Researcher: The site on the target, Zgc:110339 from Clupeocephala, mixes charged side chains, exposed backbone and small nonpolar patches. A binder has to cover the greasy parts without leaving polar groups buried and unpaired.

The target sequence is: MKFAVMSADVDNEQSVSSALQEVASIVGNEGLNCLINNAAIGNTTDLNTVTPEAMMKSFQVNTVAPLFVTKAFLPLLQTAAARSSGMGIHRAAVINVSSILGSITHNWAEGANFKSYAYRTSKAALNMVTRCLAADLGSDGILCMSLPRLGPDRHGGPL

The starting nanobody is: QVQLVESGGGLVQAGGSLRLSCAASGFTSPIPAMRWYRQAPGKEREWVAAIFSNGGRIYYADSVKGRFTISRDNAKNTVYLQMNSLKPEDTAVYYCNVEVQISVYVLEDYWGQGTQVTVSA

This is the structural model for those sequences.
Amino acid sequence: MKFAVMSADVDNEQSVSSALQEVASIVGNEGLNCLINNAAIGNTTDLNTVTPEAMMKSFQVNTVAPLFVTKAFLPLLQTAAARSSGMGIHRAAVINVSSILGSITHNWAEGANFKSYAYRTSKAALNMVTRCLAADLGSDGILCMSLPRLGPDRHGGPL
Amino acid sequence: QVQLVESGGGLVQAGGSLRLSCAASGFTSPIPAMRWYRQAPGKEREWVAAIFSNGGRIYYADSVKGRFTISRDNAKNTVYLQMNSLKPEDTAVYYCNVEVQISVYVLEDYWGQGTQVTVSA
Repeated sequence: MKFAVMSADVDNEQSVSSALQEVASIVGNEGLNCLINNAAIGNTTDLNTVTPEAMMKSFQVNTVAPLFVTKAFLPLLQTAAARSSGMGIHRAAVINVSSILGSITHNWAEGANFKSYAYRTSKAALNMVTRCLAADLGSDGILCMSLPRLGPDRHGGPL
Repeated sequence: QVQLVESGGGLVQAGGSLRLSCAASGFTSPIPAMRWYRQAPGKEREWVAAIFSNGGRIYYADSVKGRFTISRDNAKNTVYLQMNSLKPEDTAVYYCNVEVQISVYVLEDYWGQGTQVTVSA
């Protein structure tokens, strides 16, 4: 079973292409069983401190890159999916590491105390991207899900 | 009622050919992928080939590539497996498989009852 973990520095066309080439050479004709998008940049940008630039950078790394990494790796995931059956990481999966802070429902009372516009919206957008992927790729046997980060966010946010 | 019915199996000498068919009925939505598996006595069931409606994507197991050809007739919801240059190790029960996505995270598998292929030396 073959895993690939993508970090925050896989956020542009060249870095995605380089990562794809490296992973493709390792997995060969069996394909890729699990793609993990572990991209995260965080910040504490509240209403008074948020800027358009912080928003755009957060979206690029936390939302856009995971989608385009997934698109680039899709042929490898489809190859693995064709070779077995069922739904699960043993076959083919995209796991997007997200955050409870991206939950719209959780954004209330104590759940709203962490006031990061850029981070929270970028993770909510990632959750929607992941749901779109699940709807589009599920019939190929590719599981697409977002998981909250376990433990403290290393950029100073809560879980 | 969902049904998958395989046909075309039989006894053939090594080097010969057979064409398997699987007709799918009772499905309420388009079938995104149709697949062939096989199981030899005392062995685990193994994947053989898949054909996807999206993009016409076709995949083969290494052991059959170049000898077997999968195709489908979407109007009839029927998948075919043309098996050429048959070898004794191709002897198995061949199963048709369809997967249907019934919710975001759940696939439901449908299997035919299988058709026996026996390749004599």

Modeller: All structures here, and all verdicts on binding, are computed rather than measured. Numbering is sequential along each chain, not by an antibody scheme. The binder's Trp47, Phe52, Arg57 and Tyr59 cover the target's Gln78 to Arg83 helix and nearby Asp140, while CDR3 reaches target Met87, Arg91, Arg131 and Leu143.

Researcher: Take Pro32Asp/Tyr59Phe/Tyr105Ile. Binder Pro32 touches target Ser139, Tyr59 lies along that helix, and Tyr105 meets target Leu143. A colleague asks whether the mutant is expected to bind more poorly than the start.

Modeller: Yes, predicted binding is far poorer, and no reliable pose emerges. An aspartate near target Asp140 may be repelled, but the three replacements cannot be separated.

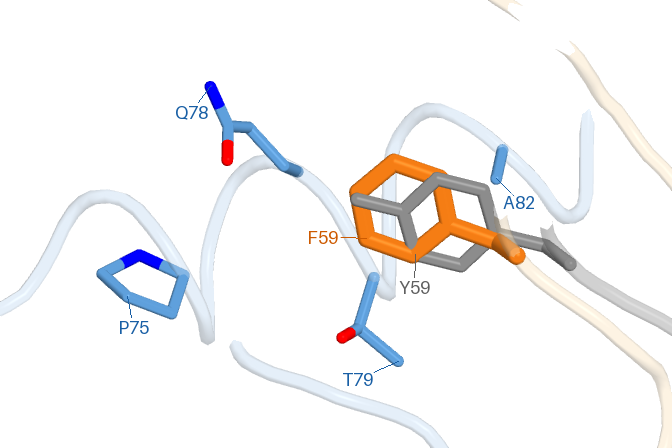
Tyr59Phe, with the old side chain gray, the new one orange, and target Gln78, Thr79 and Ala82 blue. These views use one predicted model apiece and draw its polar contacts as dashes; some don't hold up in repeat predictions, and the text doesn't count them.

Researcher: Binder Val104 rests on target Arg131, and Val106 grazes target Met87. Is modelled binding enhanced by Val104Pro/Val106Glu?

Modeller: Yes, it is predicted to be enhanced, making this the current lead. Both contacts persist, binder Tyr37 gains a hydrogen bond to the target's Ser84 backbone, and Tyr105 reaches target Met145. Proline may stiffen CDR3 in a useful shape, though the glutamate could also contribute.

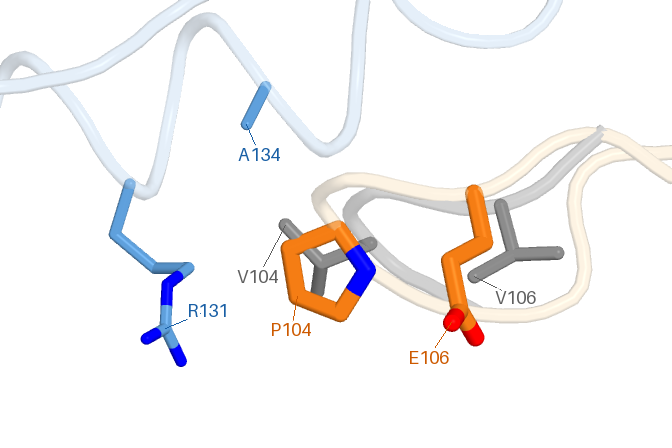
Val104Pro/Val106Glu with target Arg131 and Ala134.

Researcher: Does Ser103Asn/Leu107Ser lose or gain computed affinity against that lead? Binder Ser103 has no steady partner, while Leu107 leans on target Met87.

Modeller: It loses much of its predicted affinity. Ser107 only brushes target Gly86 and Met87, and hydrogen bonds to the target's Ser84 and Ala134 backbone disappear, although others form. The interface appears to shift, and either replacement could be responsible.

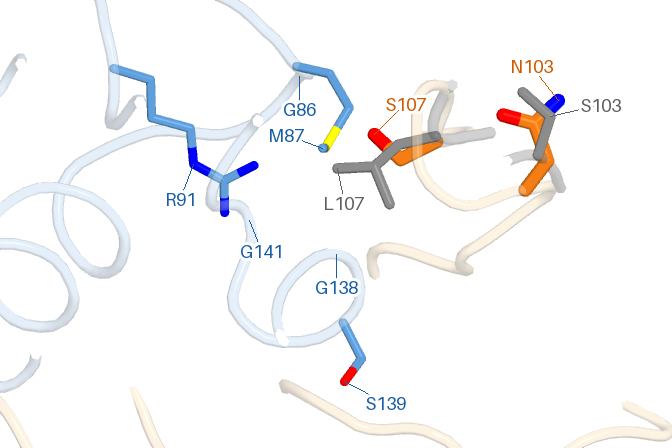
Ser103Asn/Leu107Ser with target Gly86, Met87 and Arg91.

Researcher: Leu107Gly/Asp109Glu changes the same leucine and an aspartate that skims target Ser85 and Gly86. Would the predicted complex be more or less stable?

Modeller: Much less stable, as modelled. Glu109 hydrogen-bonds to target Ser85, but Gly107 hardly reaches target Met87. Glycine may leave the loop too flexible.

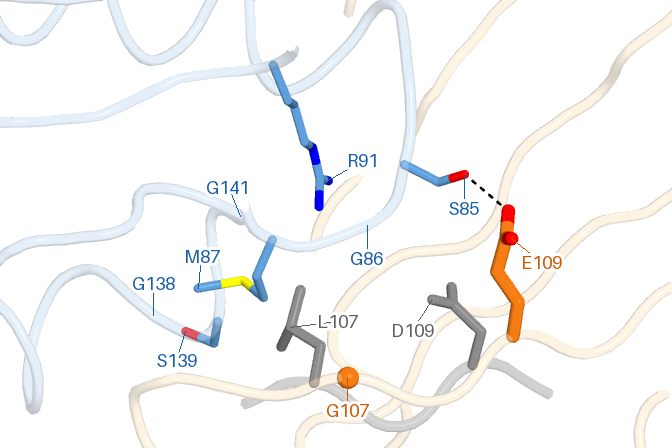
Leu107Gly/Asp109Glu with target Ser85, Gly86 and Met87.

Researcher: Tell me whether Arg35Thr/Pro104Trp/Glu106Trp leaves predicted binding better or worse. Binder Arg35 hydrogen-bonds to the target backbone at Ala82 and Ser84, Pro104 meets target Arg131, and Glu106 grazes target Met87.

Modeller: Far worse in the prediction, with no dependable placement. Two bulky rings, the loss of proline's rigidity or the missing arginine could each matter.

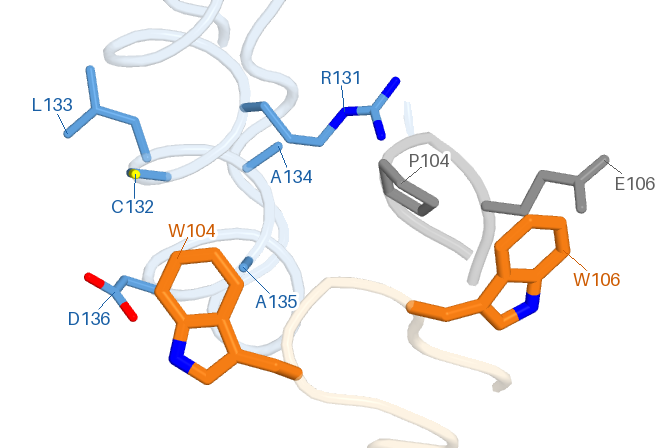
Pro104Trp/Glu106Trp laid onto the earlier design's pose, with target Arg131, Ala134 and Ala135.

Researcher: Ala50Phe/Arg57Pro/Glu106Val alters light contacts with target Ala82 and Met87, plus an arginine that touches target Gln78 and pairs with Asp140. Is computed binding poorer than the current lead's?

Modeller: Yes, it is expected to be far poorer, and the pose is uncertain. Proline cannot keep the salt bridge and may distort CDR2, while phenylalanine may crowd the target helix.

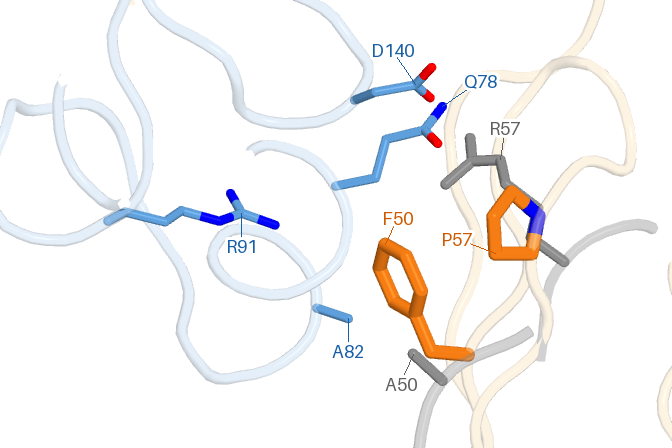
Ala50Phe/Arg57Pro with target Gln78, Ala82 and Asp140.

Researcher: Binder Tyr59 covers target Gln78, Thr79 and Ala82. Glu99 touches target Ser85, bonds to the Gly86 backbone and pairs with Arg91. Is Tyr59Trp/Glu99Met expected to enhance binding?

Modeller: No, predicted binding is greatly diminished, with no trustworthy pose. Methionine lacks the charge to pair with arginine, which plausibly hurts, and the larger ring may fit badly.

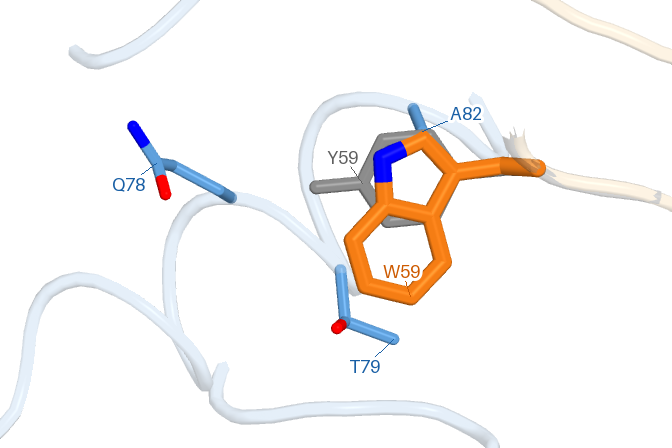
Tyr59Trp laid onto the earlier design's pose, with target Gln78, Thr79 and Ala82.

Researcher: Binder Tyr105 lies against target Leu143 and Met145, and Leu107 against target Met87. Is predicted affinity lost or gained with Tyr105Arg/Leu107Tyr?

Modeller: The computed loss is large, and the binder finds no clear position. A charge beside those nonpolar residues may be costly, as may extra bulk at 107.

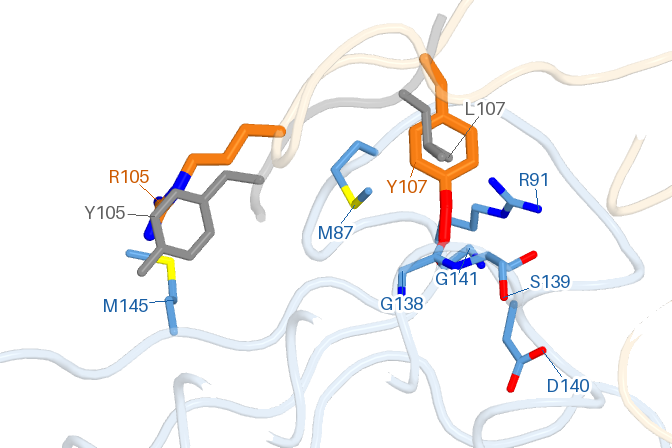
Tyr105Arg/Leu107Tyr with target Met87, Arg91 and Met145.

Researcher: With Pro32Leu/Ile58Thr/Ile102Leu, would the modelled complex be more or less stable? The proline touches target Ser139, and neither isoleucine has a lasting target contact.

Modeller: Far less stable, by prediction. Leu32 still meets target Ser139, and the other two stay out of contact. Hydrogen bonds to the target's Ser84 and Ala134 backbone go, while one to Asp140 appears. These contacts do not readily explain so large a drop.

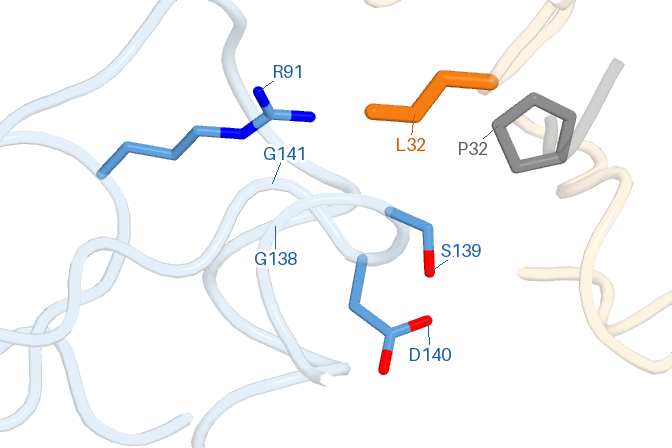
Pro32Leu with target Ser139, Asp140 and Gly141.

Researcher: Glu99Leu/Tyr105Phe/Leu107Gln changes the partners of target Arg91, Leu143, Met145 and Met87. Tell me whether predicted binding ends up better or worse.

Modeller: Modelled binding is far worse. Leu99 touches target Arg91 without a salt bridge, and Phe105 moves to target Arg131. Gln107 hydrogen-bonds to target Arg91 and the Gly138 backbone, apparently too little to offset the lost charge pair and nonpolar packing.

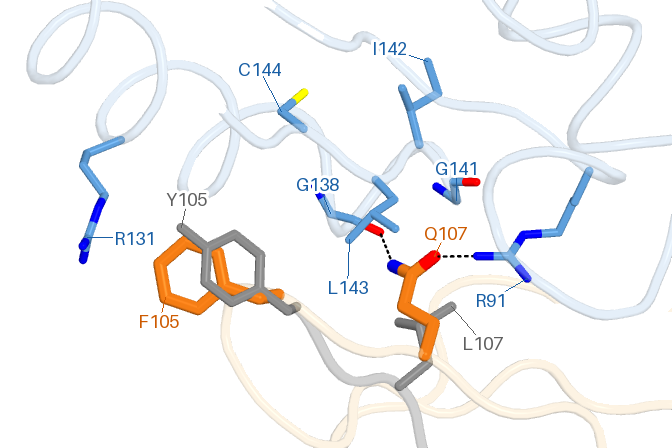
Tyr105Phe/Leu107Gln with target Arg91, Arg131, Gly138 and Leu143.

Researcher: Arg57Asn/Glu99Thr puts neutral polar groups where the binder pairs with target Asp140 and Arg91. My colleague wonders whether it is expected to bind more weakly or more strongly.

Modeller: Far more weakly, the prediction says, and no convincing pose remains. Shorter, uncharged side chains probably cannot stand in for the two salt bridges.

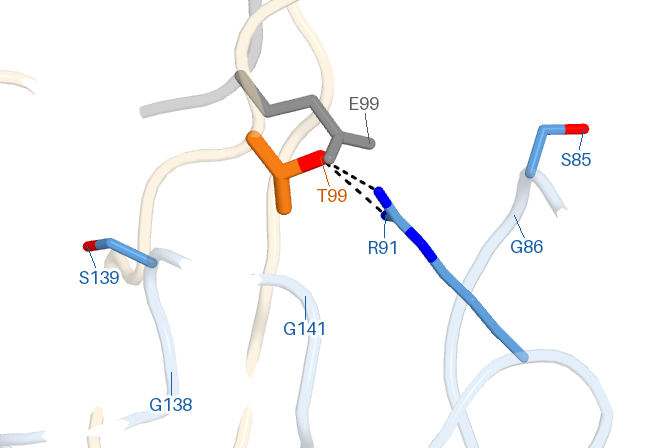
Glu99Thr with target Ser85, Gly86 and Arg91.

Researcher: Binder Phe52 sits against target Ala82 and Asp140, and Tyr105 against target Leu143 and Met145. Is computed binding enhanced by Phe52Leu/Tyr105Pro?

Modeller: No, it is sharply diminished in the model, with the docking unresolved. Removing both rings likely costs broad packing surfaces, and a second consecutive proline may bend CDR3.

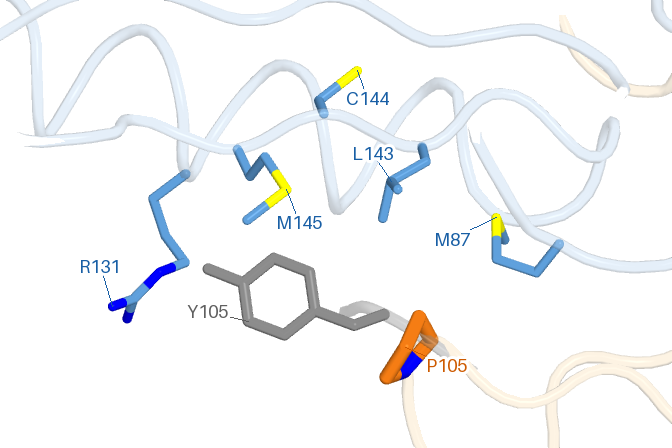
Tyr105Pro with target Arg131, Leu143 and Met145.

Researcher: Does Arg35Glu/Glu99Asp/Tyr105Ala lose or gain modelled affinity? The old residues engage, respectively, the target's Ala82 and Ser84 backbone, its Arg91, and its Leu143 patch.

Modeller: Predicted affinity falls steeply, and no pose is credible. Aspartate may be too short for the salt bridge, alanine covers little surface, and glutamate cannot donate arginine's hydrogen bonds. Their shares are unknown.

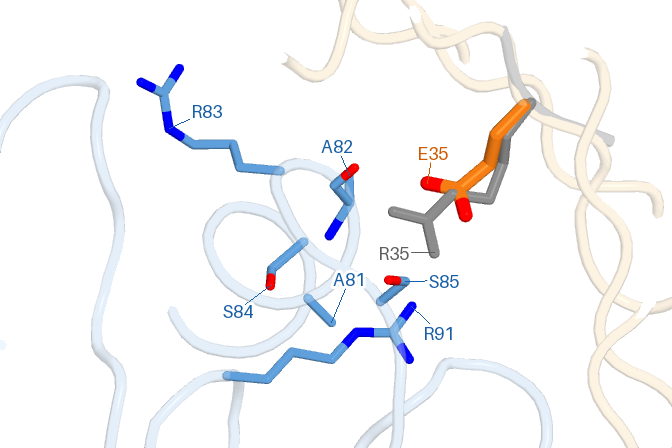
Arg35Glu laid onto the earlier design's pose, with target Ala82, Ser84 and Arg91.

Researcher: Pro32Leu/Leu107Ser revisits the contacts with target Ser139 and Met87. Would that predicted complex be more or less stable?

Modeller: More stable, as computed, so it becomes the current lead. Leu32 spans target Ser139 and Gly141, Ser107 lightly meets the target's Met87 loop, and binder Arg35, Ala50 and Phe52 gain contacts at target Ala81 and Ala82. Each replacement also appears in a losing mutant, so context matters. Perhaps the smaller residue at 107 makes room for the larger one at 32.

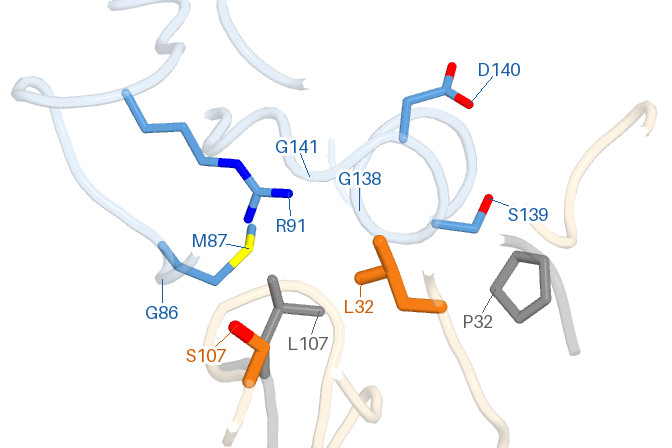
Pro32Leu/Leu107Ser with target Met87, Ser139 and Gly141.

Researcher: Tell me whether Arg35Ser/Asn54Lys/Ile102Leu leaves predicted binding better or worse. Binder Arg35 now bonds to the target backbone at Ala81, Ala82 and Ser84, close to target Arg91. Asn54 hydrogen-bonds to target Ser139 and Asp140, and Ile102 has no steady partner.

Modeller: Better, by prediction, and all three carry into the current lead. Ser35 and Leu102 make no lasting contact. Lys54 forms a salt bridge with target Asp140 and a hydrogen bond to the Asp136 backbone. That pairing, and relief of repulsion from target Arg91, may outweigh the lost hydrogen bonds, though neither effect is isolated.

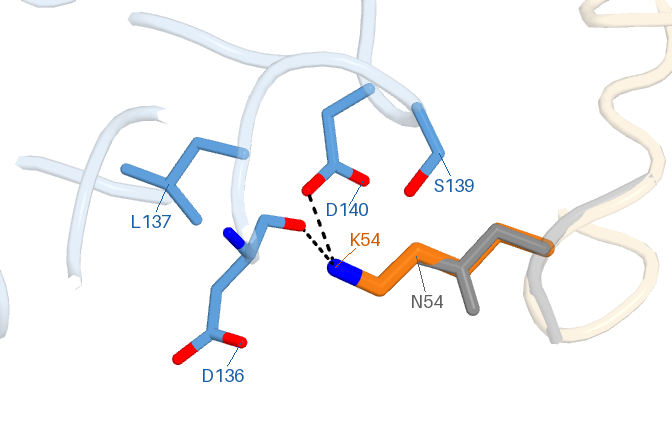
Asn54Lys with target Asp136, Ser139 and Asp140.

Researcher: Binder Arg57 still meets target Gln78 and Asp140, and Tyr59 covers target Gln78, Thr79 and Ala82. Is Arg57Asn/Tyr59Leu expected to bind more poorly than the current lead, or not?

Modeller: It is predicted to bind more poorly. Asn57 loses the salt bridge, and Leu59 keeps target Thr79 and Ala82 but lets go of Gln78. Both side chains seem too short for their predecessors' contacts.

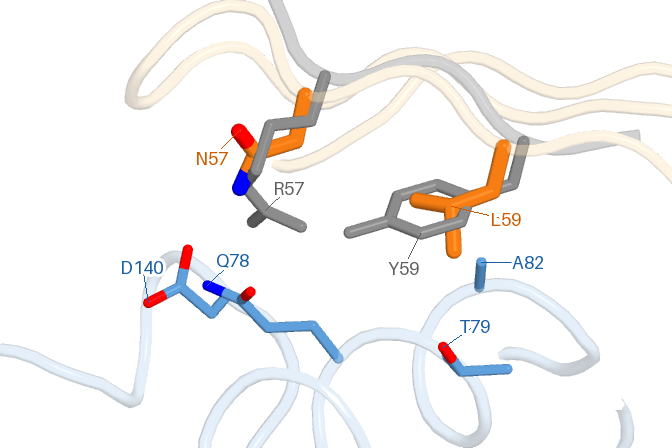
Arg57Asn/Tyr59Leu with target Gln78, Thr79, Ala82 and Asp140.

Researcher: Is modelled binding enhanced by Leu32Asn/Arg57His/Ser107Thr? Binder Leu32 covers target Ser139 and Gly141, Arg57 pairs with target Asp140, and Ser107 now rests on target Met87.

Modeller: No, expected binding is diminished. Thr107 keeps its contact, but Asn32 loses target Gly141 and His57 only skims target Gln78. The missing salt bridge is again a plausible contributor.

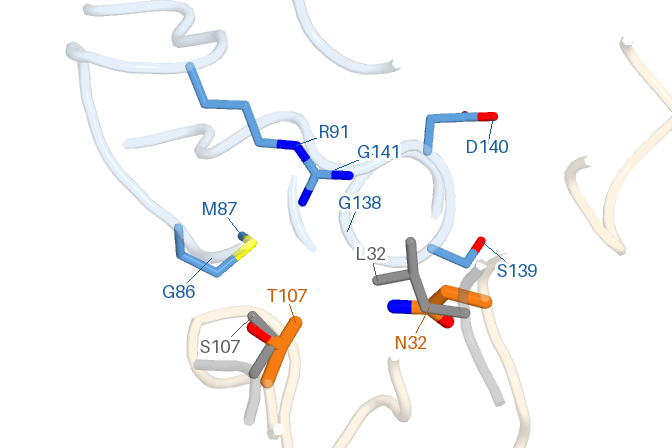
Leu32Asn/Ser107Thr with target Met87, Ser139 and Gly141.

Researcher: Which design comes out best overall?

Modeller: The one carrying Pro32Leu/Arg35Ser/Asn54Lys/Ile102Leu/Val104Pro/Val106Glu/Leu107Ser. It is predicted to bind far better than the start, with a confidently modelled interface.

Its sequence is: QVQLVESGGGLVQAGGSLRLSCAASGFTSPILAMSWYRQAPGKEREWVAAIFSKGGRIYYADSVKGRFTISRDNAKNTVYLQMNSLKPEDTAVYYCNVEVQLSPYESEDYWGQGTQVTVSA

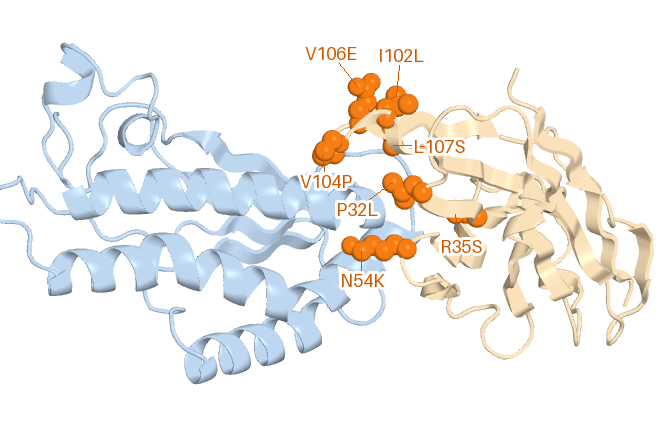
The final complex, with the target pale blue, the binder pale orange, and side chains that differ from the start as orange spheres.

Researcher: What does this target want from a binder?

Modeller: The predictions favor complementary charges: binder Lys54 and Arg57 around target Asp140, and binder Glu99 facing target Arg91. They favor keeping the binder's aromatic Trp47, Phe52 and Tyr59 around target Ala82, although Trp47 is never varied, and Tyr105 by target Leu143 and Arg131. They also favor leucine at 32 together with serine at 107 and, alongside their companion replacements, proline at 104 and a small neutral residue at 35.

They disfavor giving up the charge at binder position 57 or 99, or the tyrosine at 59 or 105, since every such mutant has poorer predicted binding. Because each mutant carries several replacements, these preferences are best read as belonging to combinations.